Side-chain replacements in a minibinder against a Paenibacillus STAS/SEC14 domain

The target is a STAS/SEC14 domain-containing protein from Paenibacillus, possibly one domain of a longer chain.

Target sequence: MSAYTINYDEQRNLIIVVAERLDENAAAAYIKDFEEILKKVKPGFSGITDVRKAKSVLSQEVVALLSPTMQLAINRGLRMDKKWVYLSDSPIFTMQLNRMFRNQVEYKETYEEAYTYFVS

Starting binder, 71 residues: SPLTEDEKVAIVRAALPEFDREFRAWAKKKGLGPADIAAARRKNFHLFIRAEFGVDIPEAELERLRKRVLS

In silico complex, binder last:
């Protein structure tokens, strides 16, 4: 199983990330893949990142690497009426995400809740 | 260098307000029962201390220190 996957659902205009392990090497590779995916999106796209299978917290080095990625998405036309959704079942991971992204992210537990949020 | 007992106590004291707030909110949302809460608290407090303070104090020792600070 890879450390992460990232896919673009063109019909939903939606980036879906599944992350299980983001050490420094995986984070660097993820950022390159994320930049490539951003070339394909249409303005007003949405994002979901699923970290429910992640077994550890992020190191401070990885936090620093990932912190700019929200601005990259915004610069490429991320929708501004709804937030990027994280699927997280960890209070500690949620705390790290809050410090990294502040009020720019929304938390849900399931894909169904995320989809409902995007159309609500 | 190894942490002293006083340094560990200071870390735990500094950590508890935010941890308790975040953990209580999460545990309530999950609907955890009393037995499940205790185990989840020990695991997540260990993770919290590693994330926030960059130190790896064993779970059992953290639980002892938490109880000491709260006593």
């Amino acid at each position: 199983m890879s450390a992460y996957t990232i896919n673009y659902d063109e019909q939903r205009n939606l980036i879906i990330v599944v992350a299980e392990r983001l050490d420094e090497n995986a984070a660097a590779a993820y950022i390159k893949d994320f930049e490539e995916i951003l070339k394909k999106v249409k303005p007003g796209f949405s994002g979901i990142t699923d970290v429910r299978k992640a077994k550890s917290v992020l190191s401070q080095e990885v936090v620093a690497l990932l912190s700019p990625t929200m601005q990259l998405a915004i610069n490429r036309g991320l929708r501004m009426d709804k937030k990027w959704v994280y699927l997280s079942d960890s209070p500690i991971f949620t705390m790290q995400l809050n410090r990294m992204f502040r009020n720019q992210v929304e938390y849900k537990e399931t894909y169904e809740e995320a989809y409902t949020y995007f159309v609500s | 260098s190894p942490l002293t007992e006083d340094e560990k106590v200071a870390i735990v004291r500094a950590a508890l307000p935010e941890f308790d707030r975040e953990f209580r909110a999460w545990a309530k949302k999950k609907g955890l029962g009393p037995a499940d809460i205790a185990a989840a608290r020990r695991k997540n407090f260990h993770l919290f201390i590693r994330a926030e303070f960059g130190v790896d104090i064993p779970e059992a020792e953290l639980e002892r220190l938490r109880k000491r600070v709260l006593s």

The target's site comprises a helical stretch from Pro91 to Arg99, the preceding loop around Asp89, the segment from Lys55 to Gln60, and Glu109. All structures and outcomes here come from computation, and none from an assay. Each round tests one replacement against the parent sequence, the best design up to that point.

1. Glu22Tyr alters a residue in the binder's first helix that has no consistent contact with the target. Predicted binding holds steady, and the parent stays. The tyrosine reaches target Met95, but binder Asn44 loses target Ile92, which may offset the gain.

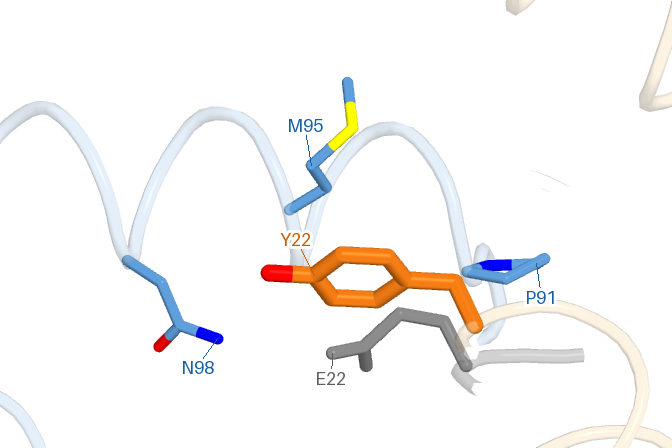
Glu22Tyr with target Pro91, Met95 and Asn98, showing the old side chain in gray, the new one in orange and target residues in blue. The close-ups each come from a single predicted structure, whose polar contacts are dashed; only those that persist from model to model count as bonds in the text.

2. Asn44Pro, in the second helix, replaces a residue lying against target Pro91 and Ile92. It yields a far looser predicted binder and is dropped. No reliable complex emerges, plausibly because proline lacks a backbone amide hydrogen and disturbs the helix.

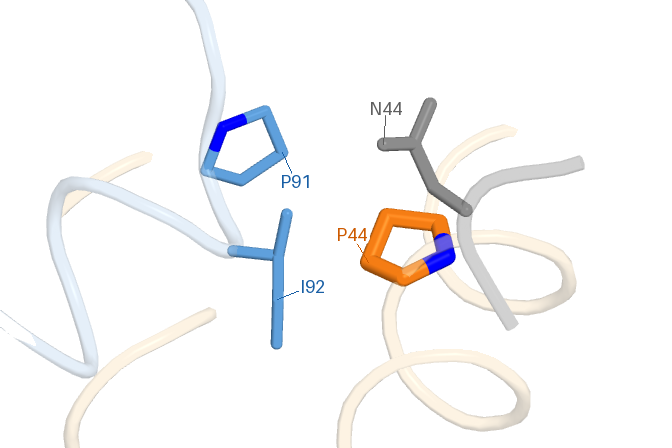
Asn44Pro with target Pro91 and Ile92.

3. Phe19Ile removes a first-helix ring that rests on target Ile92. Computed affinity is about the same as the parent's, and phenylalanine stays. Isoleucine makes no lasting contact, but binder Glu22 and Phe23 now meet target Met95 and Pro91, respectively, and may compensate.

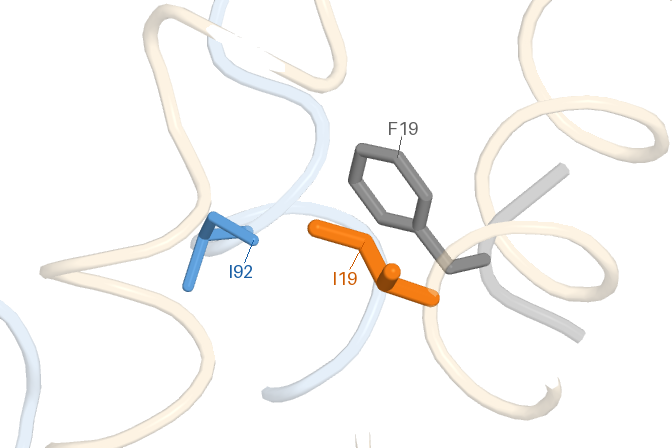
Phe19Ile with target Ile92.

4. Glu52Met replaces a second-helix residue that touches target Met95 and forms a salt bridge with Arg99. The variant is predicted to bind better and becomes the parent. Met52 makes a backbone hydrogen bond to target Gln60, while binder Glu18 and Glu22 gain target Met95 and binder Lys29 gains target Glu109. The benefit may come from a resettling of the whole interface.

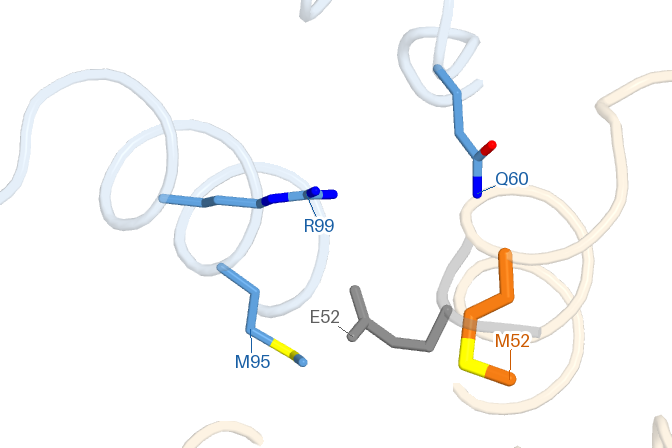
Glu52Met with target Gln60, Met95 and Arg99.

5. Glu18Lys reverses the charge of a first-helix residue touching target Met95. The modelled hold loosens sharply, and glutamate stays. The binder has no dependable placement, and repulsion from nearby target Arg99 is one possible cause.

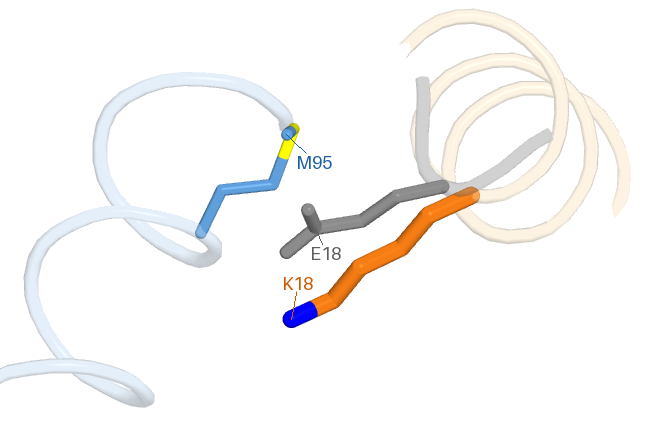
Glu18Lys, overlaid on the parent's pose, with target Met95.

6. Glu22Tyr returns on the Met52 parent, where Glu22 touches target Met95. Predicted binding improves, and the replacement is kept. The ring lies against target Pro91, Thr94, Met95 and Asn98, with a hydrogen bond to Asn98. Tyrosine offers both a broad face and a polar tip, and the contrast with round 1 suggests that Met52 lets it use them.

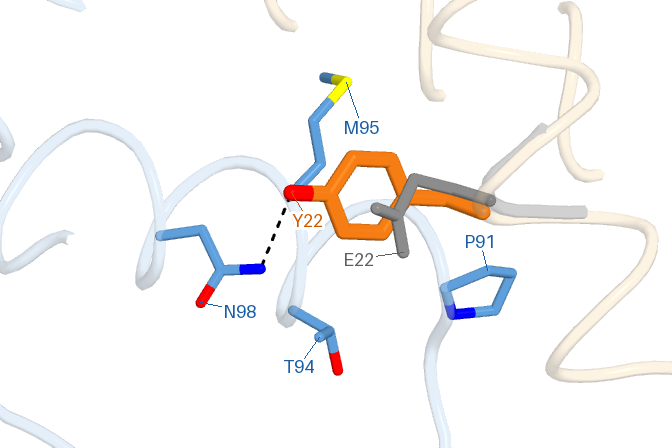
Glu22Tyr with target Pro91, Thr94, Met95 and Asn98.

7. Leu47Ser shortens a second-helix side chain that contacts target Val57 and Ile92. It yields a looser predicted binder and is discarded. Serine retains only Ile92, and binder Trp26 loses a hydrogen bond to target Asp89. A small polar group probably covers this nonpolar patch poorly.

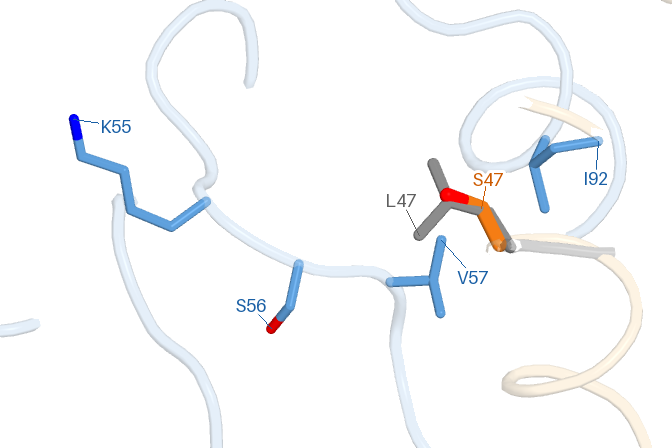
Leu47Ser with target Lys55, Ser56, Val57 and Ile92.

8. Val55Ile enlarges a binder loop residue that sits against target Ser59. Relative to the parent, computed affinity falls steeply, so valine stays. No trustworthy pose remains to explain this, though there may be little room for the added carbon.

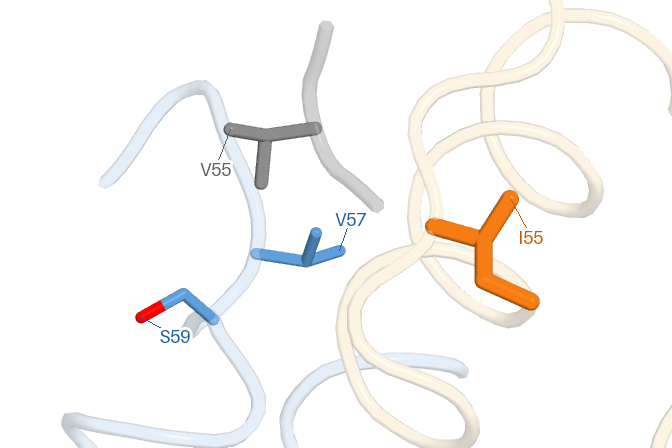
Val55Ile, overlaid on the parent's pose, with target Val57 and Ser59.

9. Glu18Ile replaces a glutamate that, in this parent, both touches target Met95 and forms a salt bridge with Arg99. The variant is predicted to bind far worse and is set aside. The complex becomes uncertain, perhaps because this parent depends on the charge pair.

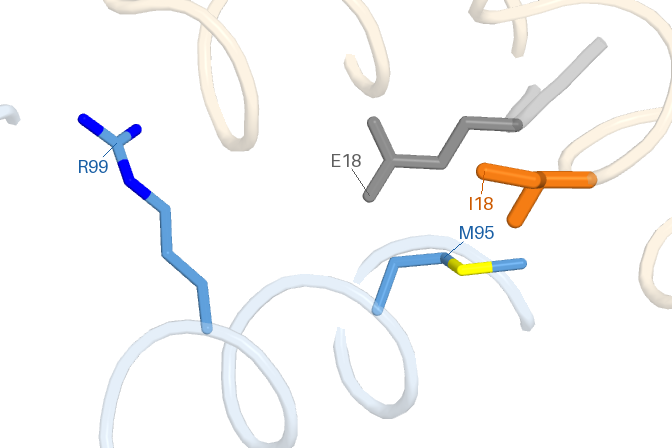
Glu18Ile with target Met95 and Arg99.

10. Val55Ser puts a smaller, polar residue at the loop contact with target Ser59. The modelled hold loosens, and the parent stands. Serine keeps no regular contact with the target, presumably having too little bulk to fill the space.

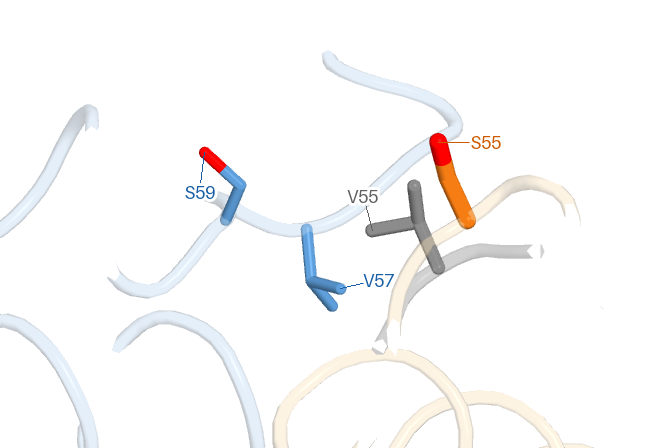
Val55Ser with target Val57 and Ser59.

11. Glu18Val puts a short, branched residue in place of the glutamate contacting target Met95 and Arg99. Predicted binding deteriorates greatly, and the replacement is dropped. As with isoleucine, the charge is gone and no credible pose is found.

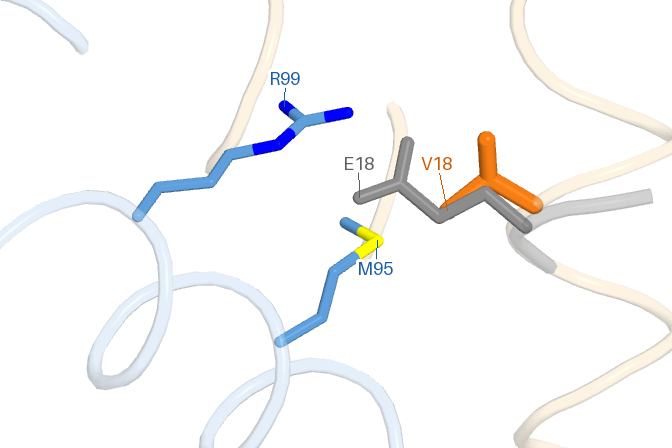
Glu18Val, overlaid on the parent's pose, with target Met95 and Arg99.

12. Glu18Phe exchanges the same glutamate, the partner of target Met95 and Arg99, for an aromatic residue. It yields a much looser predicted binder and is not kept. The placement is again unreliable, suggesting that nonpolar bulk cannot stand in for the acid in this parent.

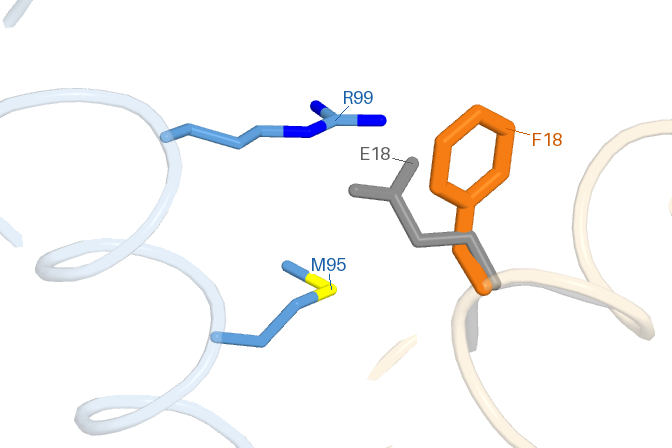
Glu18Phe with target Met95 and Arg99.

13. Val55Thr swaps a methyl for a hydroxyl at the loop contact with target Ser59. Compared with the parent, the variant gains computed affinity, and it is carried forward. Threonine keeps Ser59 and adds target Val57. Given the isoleucine and serine results, the position appears to suit a branched residue of valine's size, with some polarity welcome.

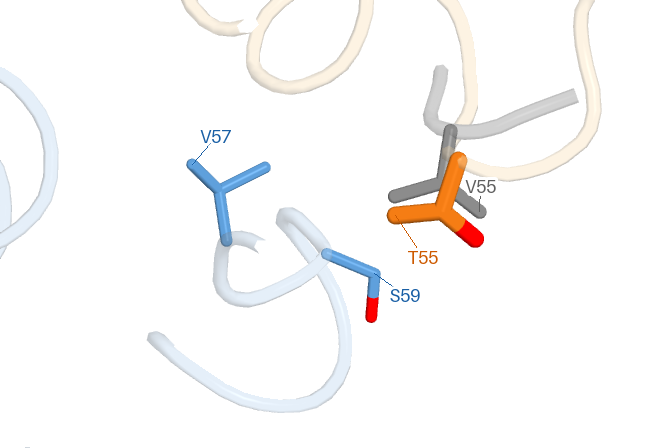
Val55Thr with target Val57 and Ser59.

14. Lys30Arg alters a first-helix residue that touches target Asp89 and forms a salt bridge with it. The variant is predicted to bind about as well, and lysine stays. Arginine pairs with both Asp89 and target Glu109, but an extra salt bridge may be worth little if exposed to water.

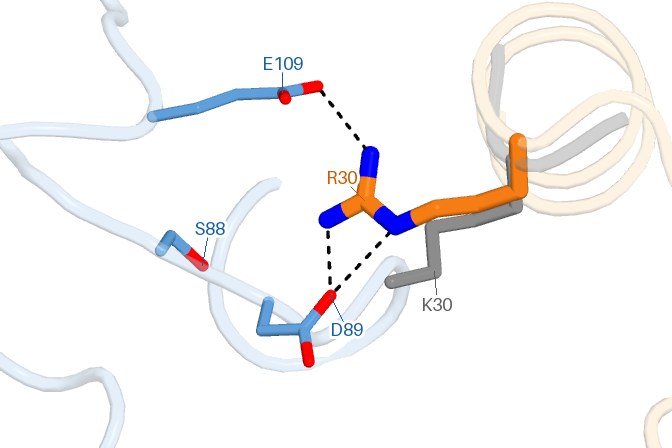
Lys30Arg with target Ser88, Asp89 and Glu109.

15. Phe48Met replaces a second-helix ring resting on target Ile92 and Met95. The modelled hold loosens, and phenylalanine is retained. Methionine only grazes these residues, binder Thr55 loses target Ser59, and contacts with target Gln60 rearrange. The broad, rigid ring likely fills this space better than a flexible chain.

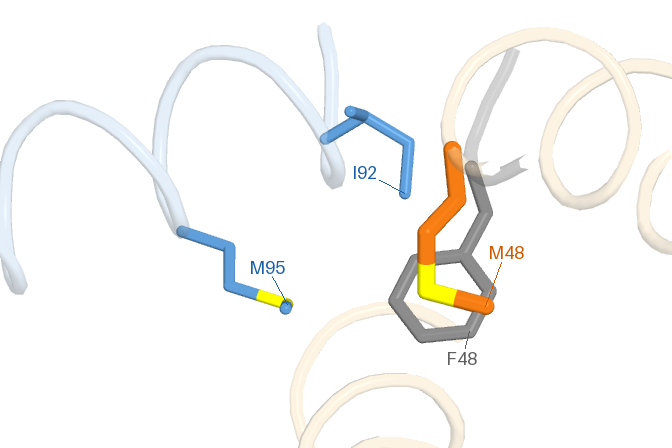
Phe48Met with target Ile92 and Met95.

16. Leu47Asn places a polar residue of similar size against target Val57 and Ile92. Predicted binding deteriorates, and leucine stays. Asparagine keeps both contacts, so lost reach cannot explain the result. Together with serine, it suggests that this patch prefers a nonpolar partner.

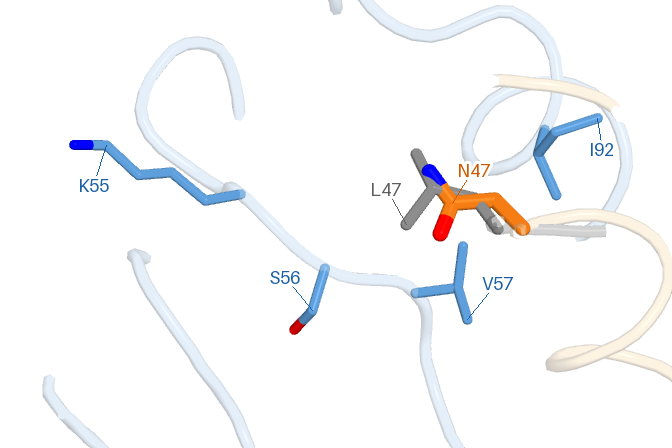
Leu47Asn with target Lys55, Ser56, Val57 and Ile92.

17. Glu18Val is repeated on the Thr55 parent, where the glutamate still contacts target Met95 and pairs with Arg99. It yields a predicted binder roughly equivalent to the parent, which is retained. Valine scarcely reaches Met95, while binder Leu47 gains target Ser56. Only Thr55 distinguishes this variant from that of round 11, so the improved loop may make the salt bridge dispensable.

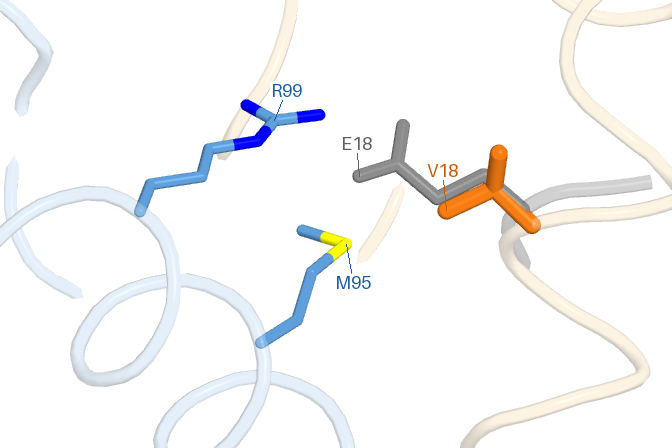
Glu18Val with target Met95 and Arg99.

18. Ala51Met lengthens a second-helix residue in only faint contact with target Val57, Leu58, Gln60, Ile92 and Gln96. The variant shows a gain in computed affinity over the parent and is adopted. Methionine settles against target Ile92, Met95, Gln96 and Arg99, apparently filling space that alanine leaves empty. Neighbouring contacts shift: binder Asn44 gains target Ile92 as binder Phe48 loses it, and binder Leu47 loses target Val57.

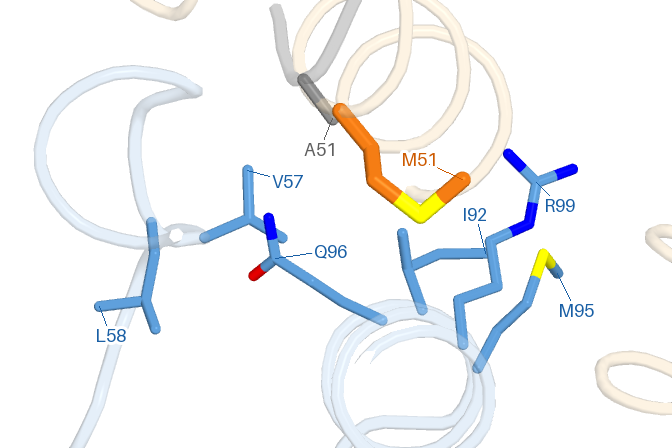
Ala51Met with target Val57, Leu58, Ile92, Met95, Gln96 and Arg99.

The best design overall carries Glu22Tyr, Ala51Met, Glu52Met and Val55Thr. Its interface is modelled with confidence, and it is predicted to bind far better than the starting design.

Final sequence: SPLTEDEKVAIVRAALPEFDRYFRAWAKKKGLGPADIAAARRKNFHLFIRMMFGTDIPEAELERLRKRVLS

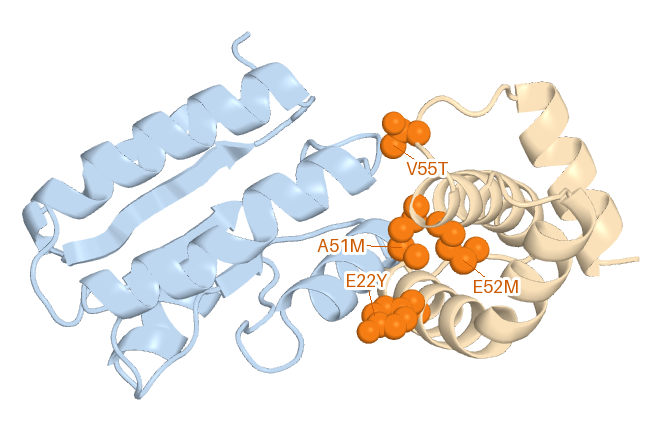
The final complex, with the target in pale blue, the binder in pale orange and the side chains that differ from the start as orange spheres.

The predictions favor a binder that covers target Pro91, Ile92 and Met95 with large, mostly nonpolar side chains. On the binder, this means leucine at 47, phenylalanine at 48, methionine at 51 and, alongside Met52, a tyrosine at 22 that also hydrogen bonds to target Asn98. Binder Phe19, Trp26 and Asn44 complete this cover, although position 19 tolerates isoleucine. Towards the target's Val57 to Gln60 segment, the predictions favor methionine over glutamate at binder position 52 and a compact threonine at 55.

Charge pairs complete the interface: binder Glu18 meets target Arg99, and binder Lys29 and Lys30 meet target Glu109 and Asp89, respectively. Glutamate is the safest choice at 18, since every replacement tried there is predicted to be very costly until Thr55 is present, when valine is tolerated. The predictions argue against proline at binder position 44, polar residues at 47, methionine at 48, and either isoleucine or serine at 55.